The nanobody in this study covers a largely helical surface of a DUF413 domain-containing protein from Zooshikella, where greasy side chains lie among charged and polar ones and short loops border the helices. Every structure here is computed, and each effect on binding is a judgement drawn from a prediction model's view of the interface, with nothing measured.

The target, possibly one domain of the full protein: MSTATLSQSFNTVKRFFDDVHFPYGFQRSGFFSIRESNTLTSIGDALKALSEGSREPQSDEETNFVRVVRGEAAPSTFVEKTWMKYLNKINMEDAYTAVYFDED

The starting nanobody: QVQLVESGGGLVQAGGSLRLSCAASGFTIDVWRMEWYRQAPGKEREGVAAISSNGHGTRYADSVKGRFTISRDNAKNTVYLQMNSLKPEDTAVYYCNVGLFLGTTVLVSYWGQGTQVTVSA

A model of the two together, with the target as the first chain:
């Protein structure tokens, strides 16, 4: 399966970027492989929306993905592992400057 | 049901050591960063230590650097805080936490109930 296309899952028209944490892109950061970077760019907008709950899962694969990001299941697919790698990276960086001293 | 349970707290004399444990259930810690926080009476909760999912990244509050060591054992689904050279100002309730954010959205936020550490002069 191409990292650029998923037939029934994670469809989106927008490319995903994170210029705040990766100002030179995912691949040039040295943290992500070519395949990981392409996956993030091609479907990251859908992954973000599913994570935030602004997009409802419409397939078993999307439903399992949501469980993973909620901590209810271990990541098992390449998409899930790539997204969790991205989230853990940005959360570790944000934790150094963050609000975890006072929250919720 | 996700649960974090801290243990290993107690009363210790200054200069002593304690090892705290945080046992997780309902999720697998091996892909998550994990953190320790503490809250002393009359003070705001403060971060103490953080460890990356693979264990290679660690971060410490300046007040505990060189004295405390965070570690993880993914096979036991447990995170540890080794506290050496304890001082009375380390007296606090210590909390284990996993938190995952995306921008301003909280994706995951679980706290333990805490374990009391009391350091006497």
């Amino acid at each position: 399966m191409s990292t650029a296309t998923l037939s029934q899952s994670f469809n989106t028209v927008k490319r995903f970027f994170d210029d705040v944490h990766f100002p030179y892109g995912f691949q040039r950061s040295g943290f992500f492989s070519i395949r990981e970077s392409n996956t993030l760019t091609s479907i990251g907008d859908a992954l973000k929306a599913l994570s935030e709950g602004s997009r409802e899962p419409q397939s078993d694969e999307e439903t399992n993905f949501v469980r993973v990001v909620r901590g209810e299941a271990a990541p098992s697919t390449f998409v899930e592992k790539t997204w969790m790698k991205y989230l853990n990276k940005i959360n570790m960086e944000d934790a150094y400057t963050a609000v975890y001293f006072d929250e919720d | 049901q996700v649960q974090l349970v801290e243990s290993g707290g107690g009363l210790v004399q200054a200069g002593g050591s304690l090892r705290l444990s945080c046992a997780a259930s309902g999720f697998t810690i091996d892909v998550w960063r994990m953190e320790w926080y503490r809250q002393a009476p009359g003070k705001e909760r403060e971060g103490v230590a953080a460890i990356s999912s693979n264990g290679h990244g660690t971060r410490y509050a300046d007040s505990v650097k060189g004295r405390f060591t965070i570690s993880r054992d993914n096979a036991k689904n447990t995170v540890y805080l080794q506290m050496n050279s304890l001082k009375p100002e380390d007296t606090a309730v210590y909390y284990c936490n996993v938190g995952l954010f995306l921008g301003t959205t909280v994706l995951v936020s679980y706290w333990g109930q805490g374990t009391q550490v009391t350091v006497s002069a």

Residues are numbered sequentially along each chain, without an antibody numbering scheme. Each round makes substitutions in the template, meaning the best design so far.

## Round 1: three positions in CDR3

What do F101G, L107R and Y110F do together? The model finds this variant far less likely to bind, and the starting design remains the template.

In that design, binder Phe101 hydrogen-bonds through its backbone to target Asn91, binder Leu107 rests against target Ser51 and Leu87, and binder Tyr110 hydrogen-bonds to the backbone of target Arg70. The variant cannot be placed reliably. Removing a ring, adding a charge beside a leucine and deleting a hydroxyl could each contribute.

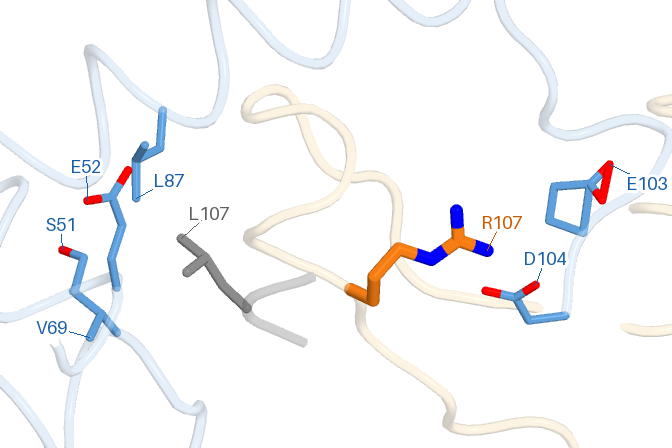
L107R with the variant overlaid on the earlier pose, showing the old side chain in gray, the new one in orange and target residues, including Ser51, Glu52 and Leu87, in blue. Throughout, dashed lines are the polar contacts of just the one model drawn; only those that persist from model to model count as bonds in the text.

## Round 2: an acid at position 99

Can the CDR3 glycine take a side chain, as in G99D? The modelled interaction gets much weaker, so the substitution is dropped.

Binder Gly99 only grazes target Asn91, yet with aspartate the model finds no convincing arrangement. So little contact hardly explains the loss. Glycine may allow a backbone shape, or a tight fit, that the loop needs.

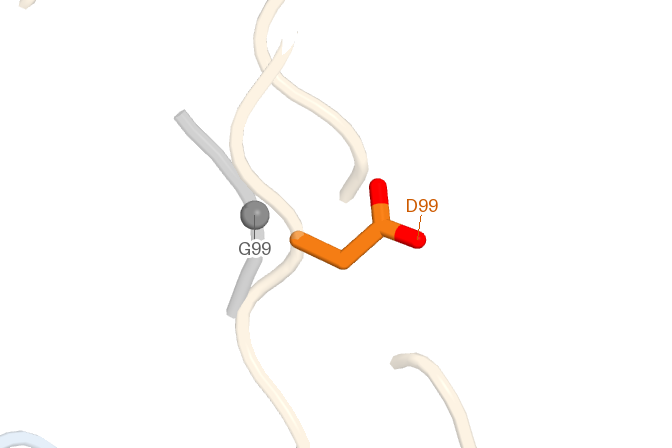
G99D, with no target residue near enough to be drawn.

## Round 3: CDR1, framework and CDR3

How does the binder fare with V31Y, G47F and L100M? It is expected to be a stronger binder, and becomes the template.

Binder Tyr31 keeps valine's contact with target Pro75 and its backbone hydrogen bond to target Asn88, and also reaches target Met84. Binder Met100 adds target Asn88 to leucine's partners, Leu87 and Asn91. Framework Phe47 makes no lasting contact, where glycine brushed target Tyr100 and Phe101.

The nanobody also moves, so binder Arg33 no longer lies against target Asn91, nor binder Tyr37 against target Tyr100. A broad ring and a flexible methionine may cover the surface better, but no single substitution can be credited.

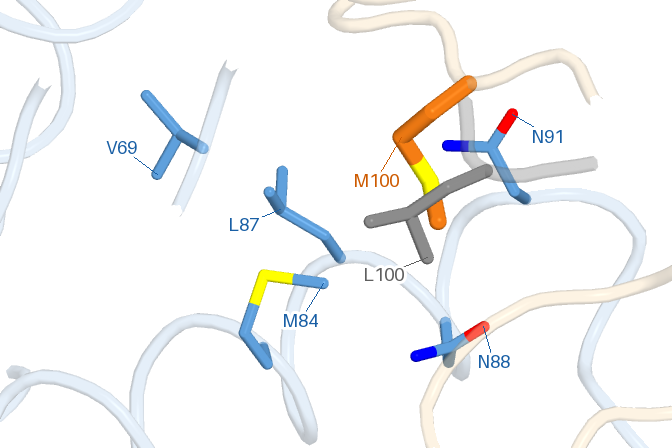
L100M among target Val69, Met84, Leu87, Asn88 and Asn91.

## Round 4: one change in each CDR

What follows from Y31D, A50V and L102Y? Predicted binding falls sharply, and none of them is kept.

Binder Tyr31 had covered target Pro75 and Met84, binder Leu102 had touched target Lys48, Glu52 and Leu87, and binder Ala50 had no regular partner. The variant has no dependable docking position. Aspartate is a poor match for proline and methionine, and tyrosine may crowd the leucine's site, though their effects cannot be separated.

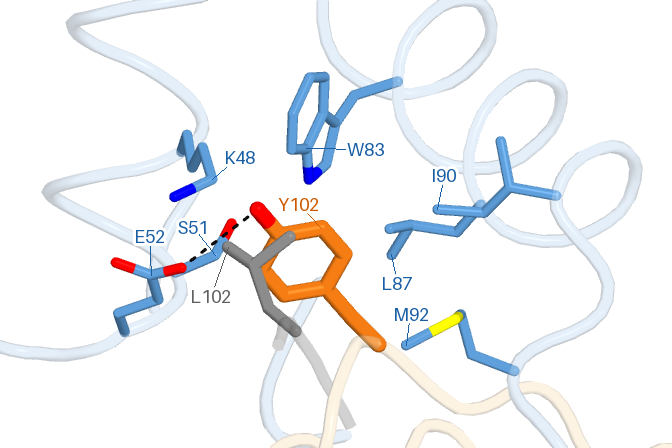
L102Y beside target Lys48, Ser51, Glu52, Trp83 and Leu87.

## Round 5: a methyl group in CDR2

Does a change as small as S53T matter? It does: the modelled interaction gets stronger, and Thr53 joins the template.

Binder Ser53 made backbone and side-chain hydrogen bonds to target Asp94. Threonine gives these up and settles against target Asn88, while binder Arg33 loses a hydrogen bond to the backbone of target Asn91. The extra methyl group may give a closer fit. Exposed hydrogen bonds compete with water, so losing them need not cost much.

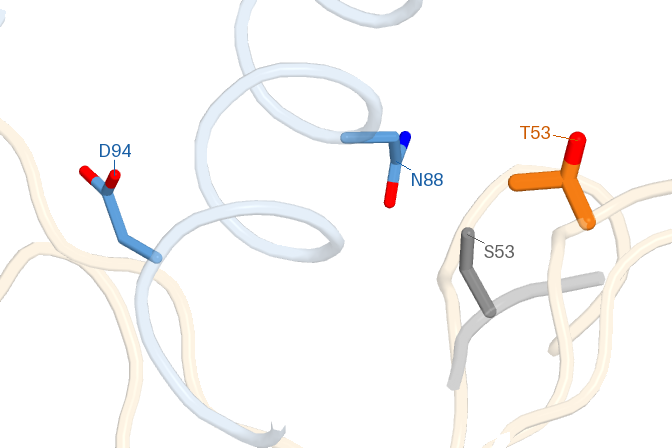
S53T with target Asn88 and Asp94.

## Round 6: leucine at position 105

What does T105L do in CDR3? The design is about as likely to bind as before, by the model, so Thr105 stays.

Both binder side chains lie against target Glu52. With leucine the nanobody repositions: binder Leu102 loses target Lys48 and Leu87, and binder Leu107 also leaves Leu87. Extra hydrophobic bulk seems to offer little beside a glutamate, although the contacts do not explain why those losses are tolerated.

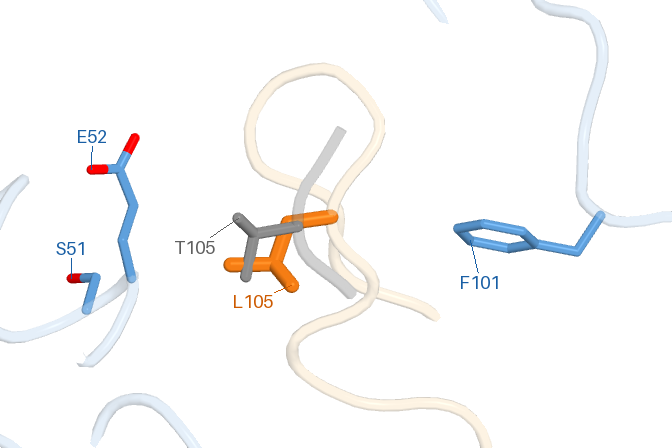
L107's neighbouring site, T105L, with target Ser51, Glu52 and Phe101.

## Round 7: a ring at position 107

Can phenylalanine stand in for leucine through L107F? The result is expected to be a much weaker binder and is set aside.

Binder Leu107 sits against target Ser51 and Leu87, whereas the phenylalanine variant finds no credible pose. Both residues are hydrophobic, so shape is the likelier problem: a flat, rigid ring may not fit where a branched chain does.

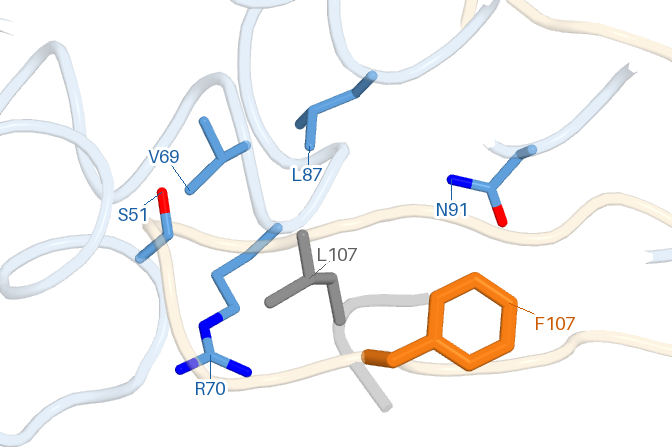
L107F overlaid on the earlier pose, near target Ser51, Val69, Arg70, Leu87 and Asn91.

## Round 8: glycine at position 106

What happens when V106G removes a CDR3 side chain? The model rates binding far less likely, and valine is retained.

Binder Val106 has no consistent contact with the target, yet without it the complex cannot be modelled with confidence. The explanation may lie within the nanobody. Valine favors an extended backbone and could brace the neighbouring Thr105 and Leu107, while glycine would loosen them.

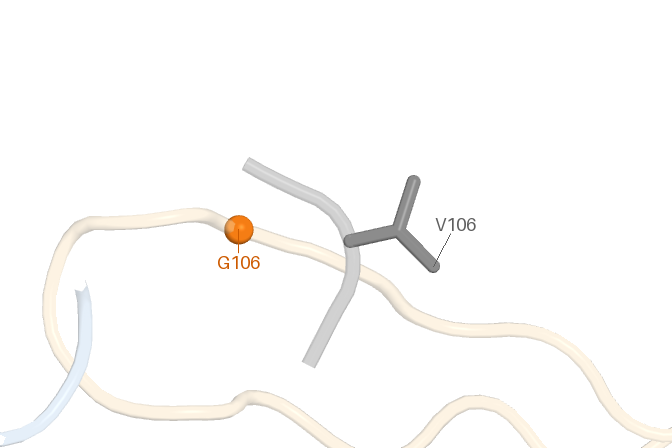
V106G overlaid on the earlier pose, with no target residue close enough to show.

## Round 9: valine at position 102

How does L102V compare with the template? Its modelled interaction is much weaker, so Leu102 stays.

Binder Leu102 spans target Lys48, Glu52 and Leu87. Valine, one carbon shorter, keeps Lys48 and Leu87 but misses Glu52. The binder changes position, and its Leu107 comes away from target Leu87. Since tyrosine here was also part of a much weaker variant, the site plausibly wants leucine's particular size and shape.

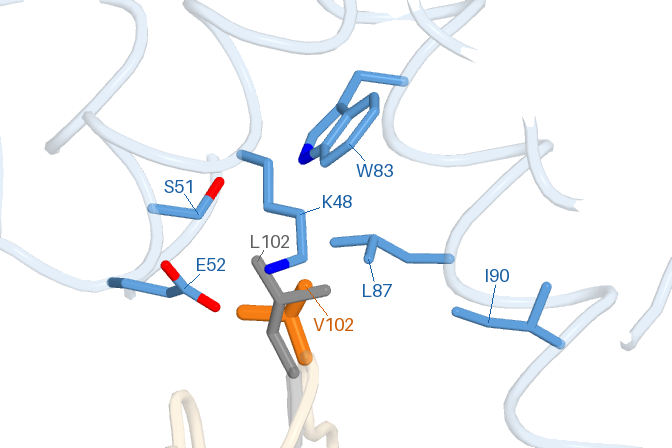
L102V with target Lys48, Ser51, Glu52, Trp83, Leu87 and Ile90.

## Round 10: framework and CDR3 together

What is the combined effect of F47G, M100R and V108T? This design is far less likely to bind, by the model, and the template is unchanged.

Binder Phe47, which in the current template touches target Tyr96 and Val99, becomes a glycine that just brushes target Tyr100 and Phe101. Binder Arg100 keeps target Leu87, trades Asn88 and Asn91 for Met84, and hydrogen-bonds to the backbone of target Val69. Binder Thr108 still meets target Arg70.

The interface rearranges. Despite some new contacts, binder Tyr31 loses target Pro75 and its hydrogen bond to Asn88, and binder Trp32 loses target Met84. Arginine may pull the nanobody out of register, but it is not tested alone.

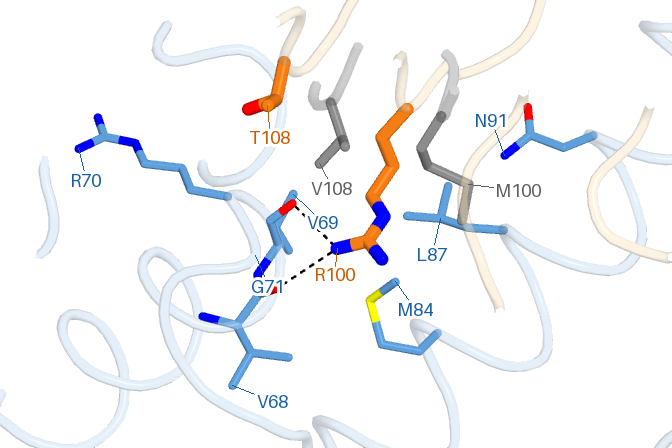
M100R and V108T near target Val69, Arg70, Met84, Leu87 and Asn91.

## Round 11: an acid at position 108

What does V108E do in CDR3? A much weaker binder is predicted, and the substitution is discarded.

Binder Val108 leans on target Arg70, so glutamate might seem a natural salt-bridge partner. Instead, no trustworthy complex emerges. Arginine has a hydrocarbon stem as well as a charged tip, and valine may be fitting against that stem.

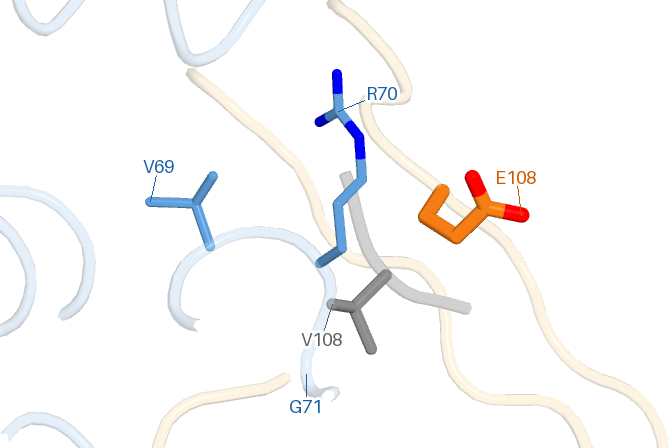
V108E beside target Val69, Arg70 and Gly71.

## Round 12: tryptophan in CDR1

Does the larger ring of Y31W make a difference? Predicted binding is essentially level, and the template keeps tyrosine.

Like binder Tyr31, tryptophan touches target Pro75 and makes the backbone hydrogen bond to target Asn88. It also reaches target Lys81 and Met84. The site seems to have room for either ring, with no evident return on the added area.

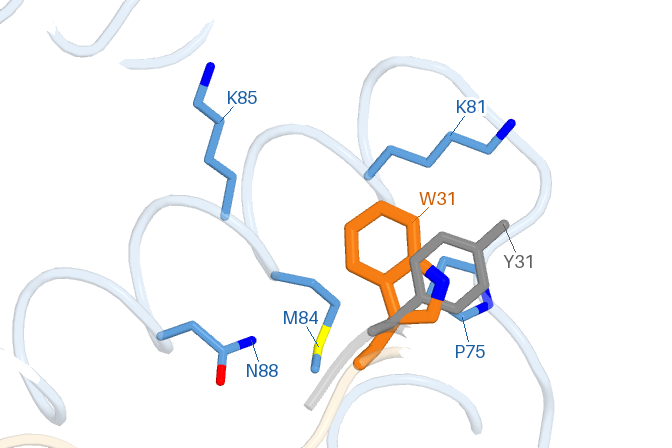
Y31W with target Pro75, Lys81, Met84, Lys85 and Asn88.

## Round 13: position 99 on the current template

Does G99D behave differently now that other positions have changed? No, the modelled interaction again gets much weaker, and glycine stays.

Binder Gly99 still only skims target Asn91, and aspartate again leaves the placement uncertain. The same result in two backgrounds suggests a local problem of space, charge or loop shape.

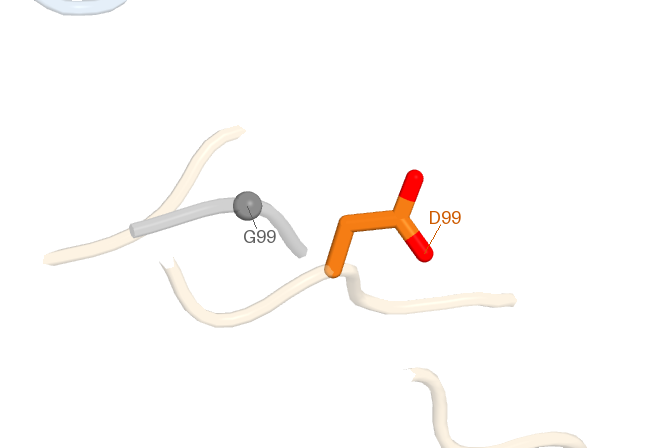
G99D, with no target residue within drawing range.

## Round 14: alanine at position 108

What about trimming the side chain with V108A? Binding becomes far less likely in the model, so the change is not carried forward.

Binder Ala108 still touches target Arg70, but the nanobody sits differently. Binder Met100 leaves target Leu87 and picks up Arg70 and Gly71, and binder Thr53 gains a hydrogen bond to target Asn88. Meanwhile binder Tyr31 loses its bond to Asn88, and binder Trp32 loses target Gly71. Valine may act as a spacer that keeps the loops aligned.

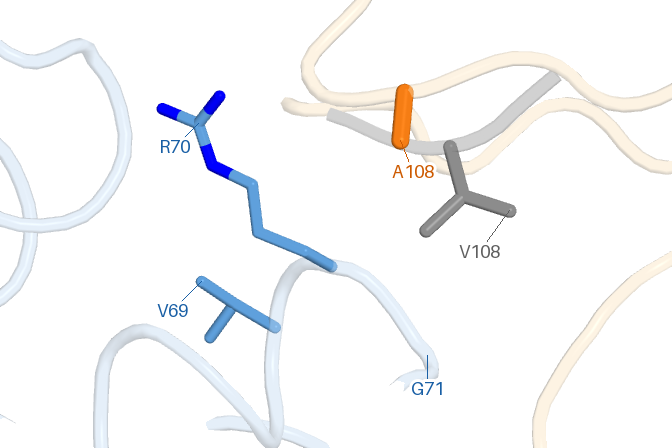
V108A next to target Val69, Arg70 and Gly71.

## Round 15: proline in CDR2

How is I51P received? The variant is expected to bind much more weakly, and Ile51 is kept.

Binder Ile51 has only a glancing contact with target Met92, and proline has no persistent one. Proline restricts the backbone and lacks an amide hydrogen, so it may distort the strand leading into CDR2. The binder moves, gaining contacts through its Val2, Arg33 and Thr53, but its Phe47 leaves target Tyr96 and its Thr105 leaves target Glu52.

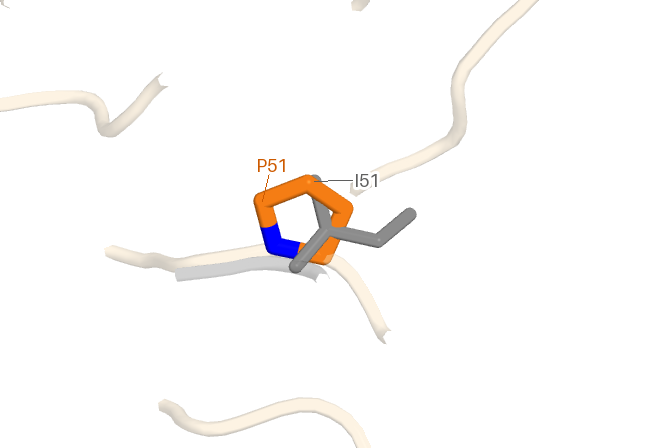
I51P with the old binder overlaid on the new pose and no target residue near enough to draw.

## Round 16: histidine at position 108

Where does V108H leave the design? The modelled interaction gets weaker, though less drastically than with glutamate or alanine, and valine stays.

Binder His108 keeps the contact with target Arg70, and binder Tyr31 gains target Ala74, so the contacts alone do not explain the decline. Taken together, the variants at this position suggest a preference for a compact, branched, nonpolar side chain.

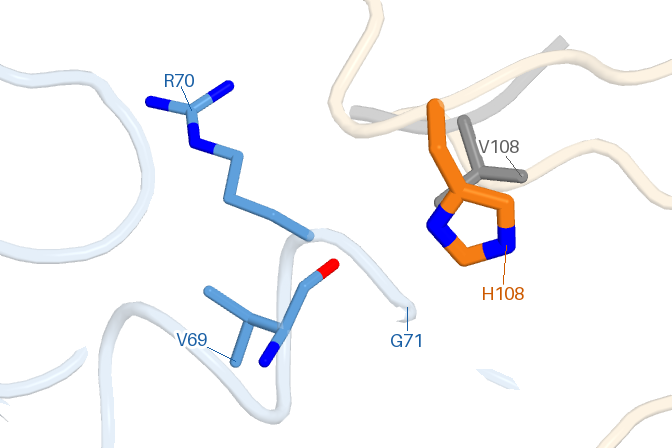
V108H alongside target Val69, Arg70 and Gly71.

## Round 17: glycine at position 101

What does F101G do on its own? The model expects a far weaker binder, leaving Phe101 in the template.

Binder Phe101 hydrogen-bonds to target Asn91 through its backbone. Glycine could in principle do the same, yet it merely grazes target Leu87. As the nanobody resettles, its Phe47 loses target Tyr96 and its Thr105 loses target Glu52. The ring probably helps hold CDR3 in shape, and its removal could be enough to account for round 1.

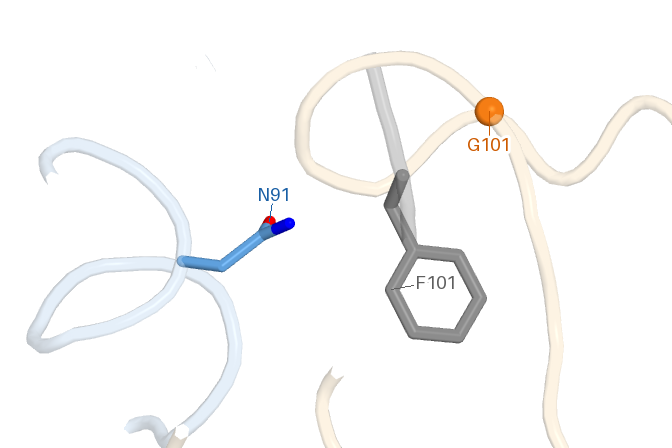
F101G with target Asn91.

## Round 18: glycine at position 47

And what does F47G do alone? This variant is more likely to bind, by the model, and becomes the template.

Binder Phe47 lay against target Tyr96 and Val99, while the restored glycine only brushes Tyr96. In the resulting complex, the backbones of binder Val48 and Ala49 hydrogen-bond to Tyr96, so removing the ring may make room for that residue. The result also suggests that position 47 drove neither the gain in round 3 nor the loss in round 10.

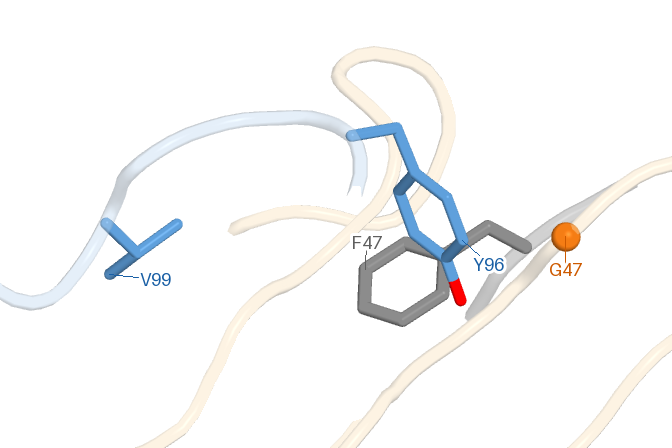
F47G with target Tyr96 and Val99.

## What this target wants

The best design overall comes from round 18 and differs from the start by V31Y, S53T and L100M. It is expected to be a much stronger binder than the starting nanobody, although the model is only moderately confident in its interface.

Its sequence: QVQLVESGGGLVQAGGSLRLSCAASGFTIDYWRMEWYRQAPGKEREGVAAISTNGHGTRYADSVKGRFTISRDNAKNTVYLQMNSLKPEDTAVYYCNVGMFLGTTVLVSYWGQGTQVTVSA

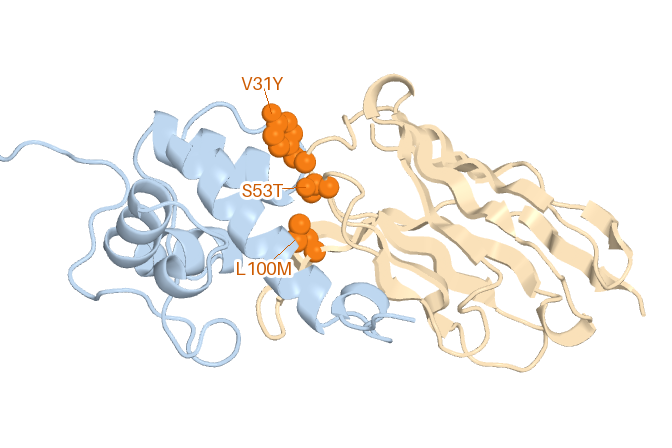
The whole final complex, with the target in pale blue, the binder in pale orange and side chains that differ from the start as orange spheres.

The predictions favor nonpolar CDR3 side chains of well-matched size around target Leu87. Binder Met100 covers it along with Asn88 and Asn91, binder Leu102 links it to Lys48 and Glu52, and binder Leu107 links it to Ser51. Against target Arg70, binder Val108 is preferred to every alternative tried. Binder position 105, beside target Glu52, accepts threonine or leucine.

Target Asn88 and Asn91 anchor the loops, with hydrogen bonds from the backbones of binder residues 31 and 33 to the former and 101 to the latter. The model accepts either tyrosine or tryptophan at binder position 31, by target Pro75, and prefers threonine to serine at 53. Binder Trp32 meets target Gly71 and Met84, and binder Arg33 and Arg59 flank target Met92, though none of these binder residues is varied. Near target Tyr96, glycine is favored over phenylalanine at binder position 47.

The predictions argue against acids at binder positions 99 and 108, a ring at 107, shorter side chains at 102 or 108, glycine at 101 or 106, and proline at 51. Several of these positions have little direct contact with the target, so preserving loop shape appears to matter as much as choosing the side chains that touch it.